Designing an antibody Fv against a RidA family protein

A negatively charged aspartate sits on a helix of the target, a RidA family protein from Microbacterium sp. KSW4-10, where the starting Fv is modelled to dock. All structures and binding effects here are computed, not measured.

Target: MERTPVNPVAWSQQMGFHQGEVVSGQERTLYISGQTAMSRDGRPEHEGDLAAQLALATDNLEAVLSEAGMTLANLIRLNVYTTDVDALFPHYGVLAGRLGAAGVAPTTTMLGVARLAIPGQMVELEGTAVA

Starting design: VH: DVQLQESGPSLVKPSQTLSLTCSVTGDSITTDRWSWIRKFPGNRLEYMGYVSYRGLTYYNPSLKSRISITRDTSKNQYYLDLNSVTTEDTATYYCANTPKGYWGQGTLVTVSA VL: DIVLTQSPATLSVTPGNSVSLSCRASQSVDKNLHWYQQKSHESPRLLIKFASQSLSGIPSRFSGSGSGTDFTLSINSVETEDFGMYFCQQLYLLPLTFGGGTKLEIK

Predicted structure:
Amino acid sequence: MERTPVNPVAWSQQMGFHQGEVVSGQERTLYISGQTAMSRDGRPEHEGDLAAQLALATDNLEAVLSEAGMTLANLIRLNVYTTDVDALFPHYGVLAGRLGAAGVAPTTTMLGVARLAIPGQMVELEGTAVA
Amino acid sequence: DVQLQESGPSLVKPSQTLSLTCSVTGDSITTDRWSWIRKFPGNRLEYMGYVSYRGLTYYNPSLKSRISITRDTSKNQYYLDLNSVTTEDTATYYCANTPKGYWGQGTLVTVSA
Amino acid sequence: DIVLTQSPATLSVTPGNSVSLSCRASQSVDKNLHWYQQKSHESPRLLIKFASQSLSGIPSRFSGSGSGTDFTLSINSVETEDFGMYFCQQLYLLPLTFGGGTKLEIK
Repeated sequence: MERTPVNPVAWSQQMGFHQGEVVSGQERTLYISGQTAMSRDGRPEHEGDLAAQLALATDNLEAVLSEAGMTLANLIRLNVYTTDVDALFPHYGVLAGRLGAAGVAPTTTMLGVARLAIPGQMVELEGTAVA
Repeated sequence: DVQLQESGPSLVKPSQTLSLTCSVTGDSITTDRWSWIRKFPGNRLEYMGYVSYRGLTYYNPSLKSRISITRDTSKNQYYLDLNSVTTEDTATYYCANTPKGYWGQGTLVTVSA
Repeated sequence: DIVLTQSPATLSVTPGNSVSLSCRASQSVDKNLHWYQQKSHESPRLLIKFASQSLSGIPSRFSGSGSGTDFTLSINSVETEDFGMYFCQQLYLLPLTFGGGTKLEIK
């Protein structure tokens, strides 16, 4: 399997993501449902605490990856949905630090949304991974 | 300054459970992934598994029916239990955070009748 | 599991000379490969992360290169303190795996 970053412009690399990425010769593709700050028992946690919600959502993303025998390094695509982009940015280092520690810069979209499906949840992570 | 220290018995009888403790100072075990790794005679290293942020675990499939990794966040400690040991489990056991490069000094555990 | 094959198993060198240590993966690990040094009676010490990234506190004579399946640790002008074991580790797929090691010894 081969992954080739595609950057017709350079500015996004300073922000920790590629403009695109070509993937060739993968054997497995993992589509990951949106991950929020849910406990293992399916209970929403950390209401009002966006940093803790992002940390738990990231843990839940990694749990799906590890169940498939993958790591954060296998991410090619990441979508970040939040109810408040301005409130999220000071805490984004929680996720960005873990991606950096894994040496991965997935193609990324961050969007503000009116609400998430589960009341009290303020951030949701959706990913795609390949091996 | 981060330090990891393994503790536990140096001798375990076959068929018993090997139980080790890792005590961590200078960092919190709640914020990252904390691993057990062993080195066999002959210098072969094996990644055994981890416990991570909020207690999520991963176990090497080669050990999955025998291994348990747990933690006590109030003591900043995490633990290894390896069931039904044989002489082939004789190794130096390390606790580690490999992404950050933190390793304990290692503890030799001998499995012998 | 991803098998990491290190060669040579033993490398004898006179201090002051330069050496290269090889790690070959059974399938691509991209750049997700770390290098460790382990001296007698010590714990492993991280030298290089992500194939080629230097670390604070590690002498500049250590450098790494490669991606995919072929990786090299280079030690420019070996010093007497550098003798010991060197391991590679892949962090790309689970379970994480280590190479068998290269022993660097005085010639």

Binder residues are marked VH or VL and numbered sequentially along each chain; unmarked residues are the target's. Initially, VH R54 forms a salt bridge with that aspartate, D59, and VH R33 pairs with E62, while CDR-L3 lies along the G69–T71 loop. Each mutant is made from, and compared with, the best design so far, called the working design.

1. Q: Is predicted binding gained or reduced with VL L91->S?

A: Gained. The CDR-L3 leucine only grazes T71, whereas serine makes a backbone hydrogen bond with it. A smaller side chain may let the loop settle closer. The edit joins the working design.

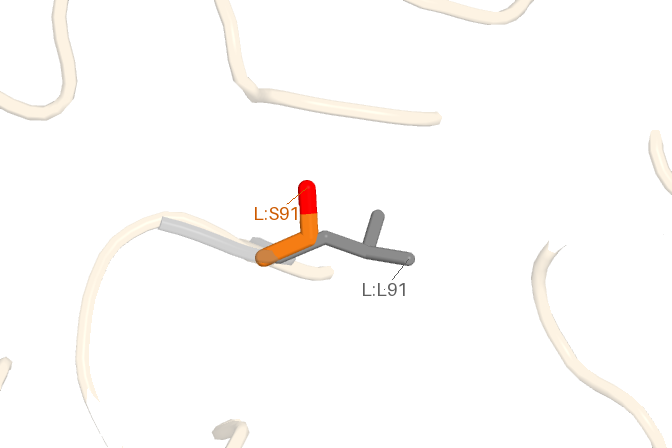
VL L91->S, with no target residue near enough to draw; close-ups show old side chains in gray, new ones in orange and target residues in blue. The close-ups each come from a single predicted structure, whose polar contacts are dashed; some don't hold up in repeat predictions, and the text doesn't count them.

2. Q: If we make VL S28->T, Y92->E and L94->K, do we lose predicted affinity?

A: Yes, it falls sharply, and no reliable complex emerges. VL S28 in CDR-L1 only brushes M1, but VL Y92 rests on A73 and N74, and VL L94 covers S66, G69 and T71. Charged replacements probably suit this largely uncharged patch poorly, though no edit is tested alone.

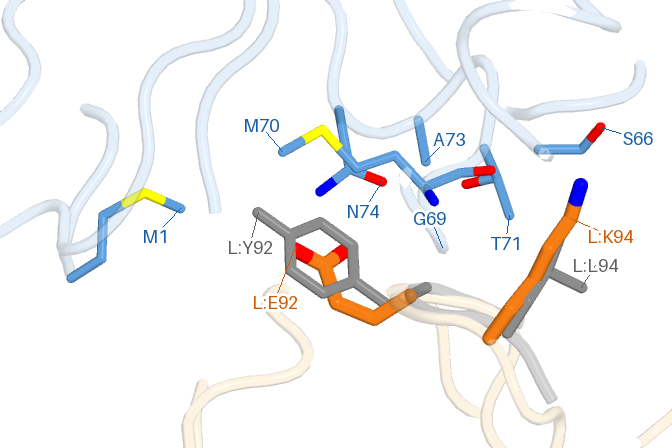
VL Y92->E and L94->K, overlaid on the earlier pose near S66, T71, A73 and N74.

3. Q: Does VL S91->A leave the binder predicted to bind better or worse than the working design?

A: Neither; binding looks about equal. Alanine gives up the hydrogen bond and only skims T71, which suggests that small size matters more here than that bond. Serine stays.

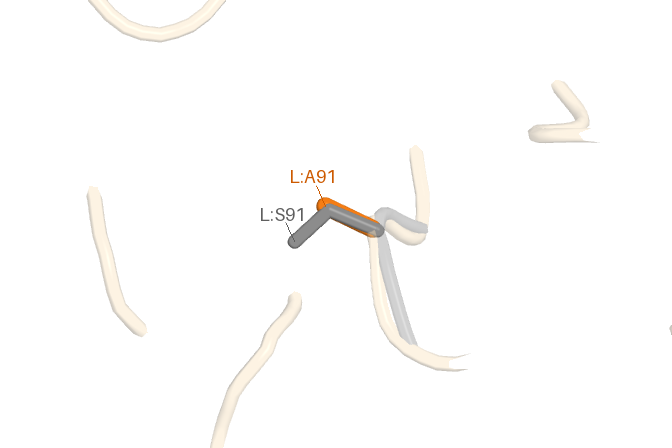
VL S91->A, with no target residue within drawing range.

4. Q: Is the mutant with VH L56->V and VL Y92->S predicted to bind more tightly than the working design?

A: No, far less tightly, and its placement is uncertain. VH L56 in CDR-H2 leans on A63, while VL Y92 lies against A73 and hydrogen-bonds to N74. Shrinking both plausibly removes packing from each side of the interface.

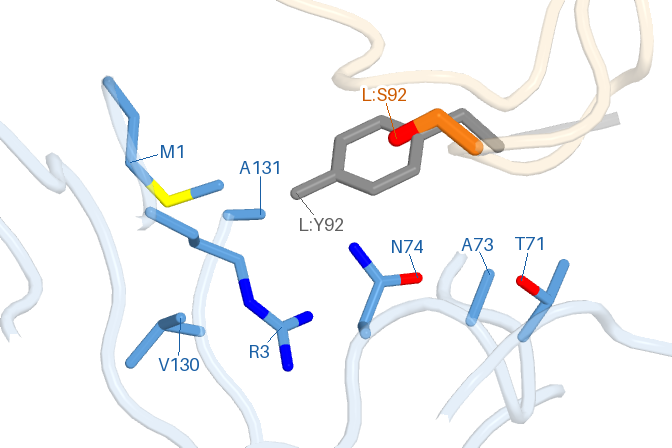
VL Y92->S near M1, T71, A73 and N74.

5. Q: Does VH Y58->R cost us anything in predicted binding?

A: Yes, a great deal, and the Fv no longer docks convincingly. This CDR-H2 tyrosine has only a glancing contact with S66, too little to explain the loss. Its ring may support the neighbouring binder loops.

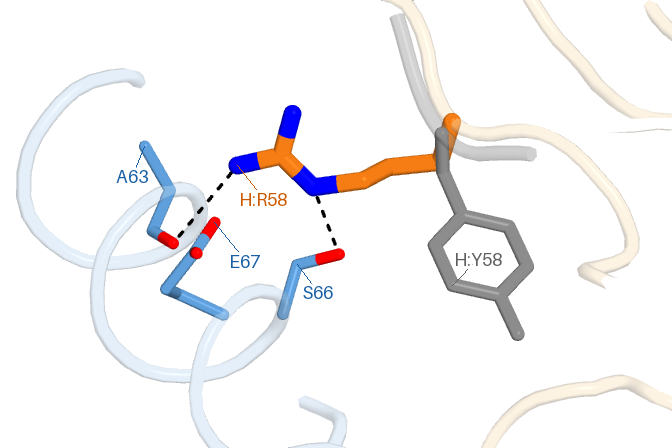
VH Y58->R beside A63, S66 and E67.

6. Q: Do VL N32->G, L93->V and L94->S raise or lower predicted binding?

A: They lower it greatly, leaving no trustworthy pose. VL N32 in CDR-L1 is marginal to A73 and A102, but VL L93 nestles against M70 and VL L94 against G69 and T71. Lost leucine packing is a likely cause, although glycine could also loosen CDR-L1.

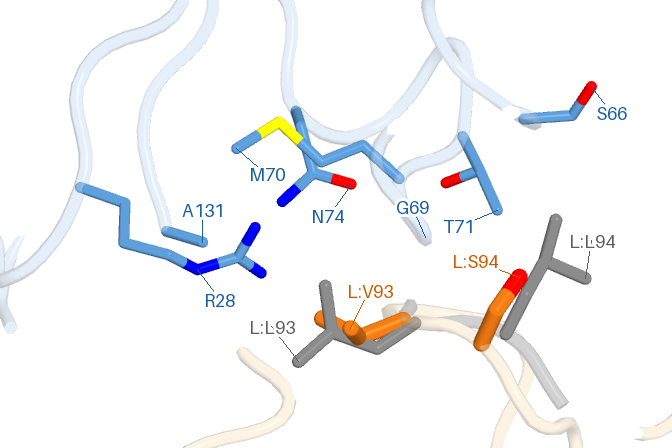
VL L93->V and L94->S, overlaid on the earlier pose near S66, G69, M70 and T71.

7. Q: If we make VH R54->I and VL Y92->S, is affinity expected to drop?

A: Yes, steeply, with no dependable docking. Isoleucine cannot reproduce the salt bridge from VH R54 to D59, and serine again removes the ring over A73 and N74. VL Y92->S also appears in mutant 4, so this result cannot show that the arginine is needed.

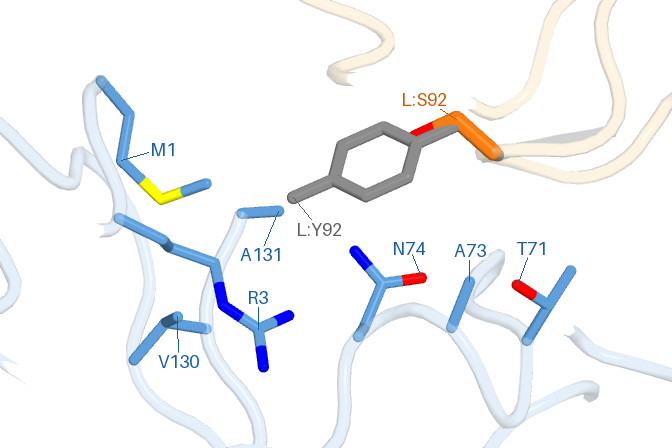
VL Y92->S, overlaid on the earlier pose near M1, T71, A73 and N74.

8. Q: With VH R33->K and VL Y92->F, is modelled binding better or worse than the working design's?

A: Much better. Lysine in CDR-H1 preserves the salt bridge to E62. Phenylalanine loses the hydrogen bond to N74, but keeps the backbone bond to T71 and the packing on A73 and N74, and adds M1. The ring seems to matter more than the hydroxyl, though the credit cannot be divided between the edits. Both carry forward.

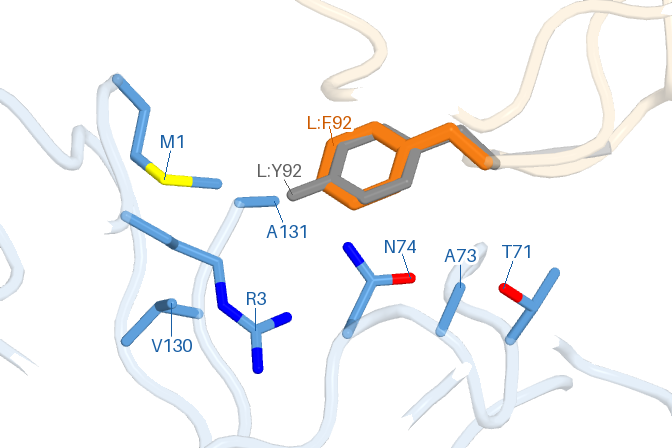
VL Y92->F among M1, T71, A73 and N74.

9. Q: Is the VL N32->Q mutant expected to bind more tightly than the working design?

A: No, about as tightly. Asparagine only brushes A73 and A102, while the longer glutamine presses on A73 and hydrogen-bonds to the A102 backbone. These extra contacts bring no clear benefit, so asparagine stays.

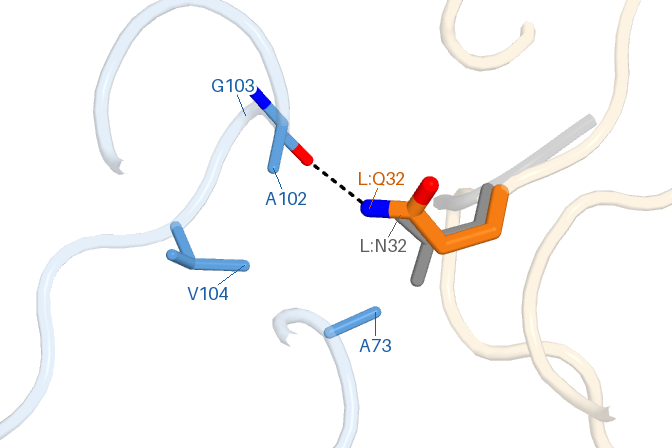
VL N32->Q near A73, A102 and G103.

10. Q: Do VH Y50->D, Y53->D and L56->D cost any predicted binding?

A: Yes, much is lost. VH D53 and VH D56 form salt bridges with R98 and R40, respectively, but both give up packing on D59, and VH D53 puts a like charge beside it. VH position 50 loses its faint contact with S66, and VH R54 leaves A55. Repulsion and lost packing probably outweigh the new ion pairs.

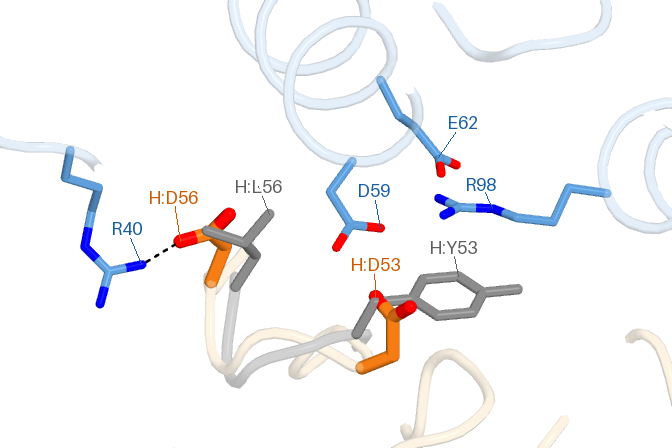
VH Y53->D and L56->D near R40, D59, E62 and R98.

11. Q: Is computed binding gained or reduced with VH R54->S, L56->H and P99->T?

A: Gained. VH S54 trades the D59 salt bridge for backbone and side-chain hydrogen bonding to the same aspartate. VH H56 extends the leucine's D59 contact to R40 and A63, and hydrogen-bonds to N60. VH T99 in CDR-H3 just reaches A101, where proline had no stable contact. New hydrogen bonds also join VH Y50 to S66, VH S52 to D59 and the VH G55 backbone to R40. A closer polar fit of CDR-H2 may explain the gain, and the edits are kept as a group.

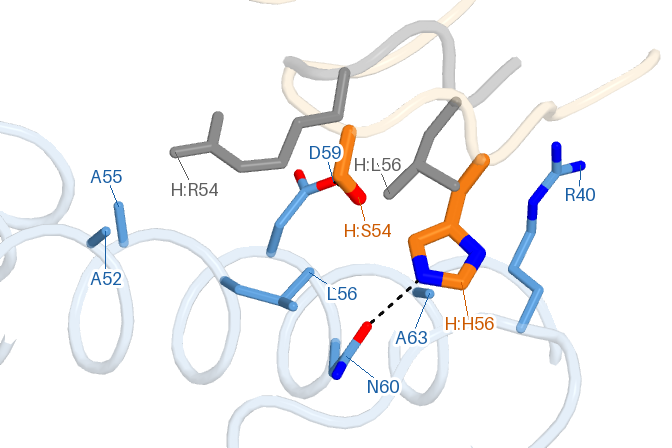
VH R54->S and L56->H around R40, D59, N60 and A63.

12. Q: If we make VH S52->G, VH Y58->R and VL S91->R, do we lose modelled affinity?

A: Yes, heavily, and the Fv docks differently. Glycine drops the hydrogen bond to D59, VH R58 leaves S66 to graze G16 and G100, and VL R91 exchanges the T71 bond for a faint touch on A101. VH Y58->R is already damaging alone in mutant 5, so the other edits' share is unclear.

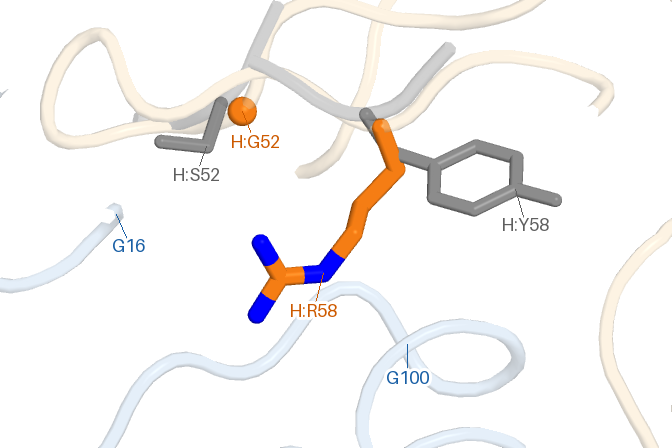
VH Y58->R and S52->G, with the earlier binder overlaid on the mutant's pose and G16 and G100 drawn.

13. Q: Do VH Y58->I and VL L94->F leave predicted binding better or worse?

A: Far worse, with no credible binding mode. VL L94 fits against S66, G69 and T71 and makes a backbone-to-backbone hydrogen bond with G69, an arrangement that phenylalanine may crowd. Losing the VH Y58 ring beside S66 could equally be responsible.

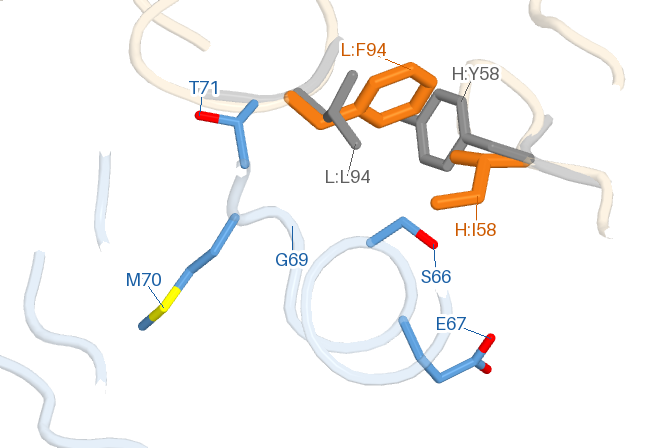
VL L94->F and VH Y58->I, overlaid on the earlier pose near S66, E67, G69 and T71.

14. Q: Is the mutant with VH K33->Y and S52->R predicted to bind more tightly than the working design?

A: No, less tightly. Tyrosine reduces the E62 salt bridge to a hydrogen bond. VH R52 adds a salt bridge to D59 and packs against D59 and E62, but brings its charge near R98. VH Y50 also loses its bond to S66, and VH S54 its packing on D59, suggesting that the bulkier residues unsettle the fit.

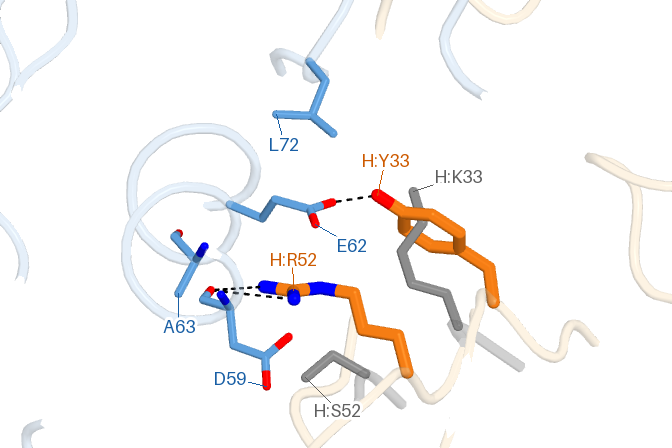
VH S52->R and K33->Y near D59, E62 and A63.

The best design overall is mutant 11, predicted to bind far better than the start and with a confidently modelled interface. It carries VH R33->K, R54->S, L56->H and P99->T, plus VL L91->S and Y92->F.

Final design: VH: DVQLQESGPSLVKPSQTLSLTCSVTGDSITTDKWSWIRKFPGNRLEYMGYVSYSGHTYYNPSLKSRISITRDTSKNQYYLDLNSVTTEDTATYYCANTTKGYWGQGTLVTVSA VL: DIVLTQSPATLSVTPGNSVSLSCRASQSVDKNLHWYQQKSHESPRLLIKFASQSLSGIPSRFSGSGSGTDFTLSINSVETEDFGMYFCQQSFLLPLTFGGGTKLEIK

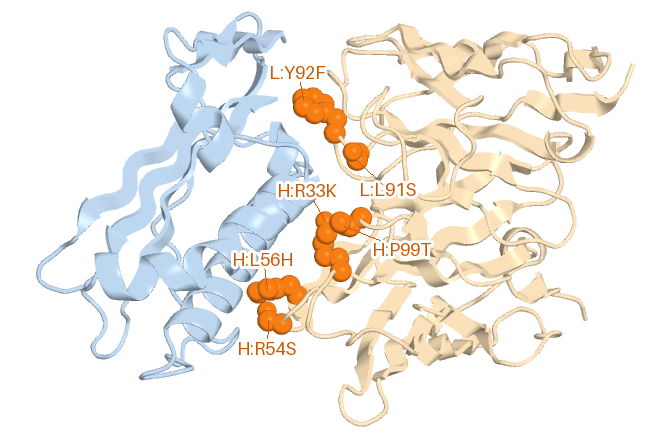
The final complex, with the target in pale blue, the binder in pale orange and side chains changed from the start as orange spheres.

Along the target's D59–S66 helix, the predictions favor a positive residue at VH 33 for E62, small hydrogen-bonding residues at VH 52 and 54 for D59, and histidine at VH 56 for N60. They favor keeping the tyrosines at VH 50, 53 and 58. Around G69–N74, they favor a small residue at VL 91, an aromatic ring at VL 92, best as phenylalanine, and leucines at VL 93 and 94, with VL F50 against A102 and G103. Since most edits come in groups, many of these preferences are inferences. The changes to avoid are replacing VH Y58, shrinking or charging VL 92–94, and placing like charges beside D59 or R98, even to gain a salt bridge.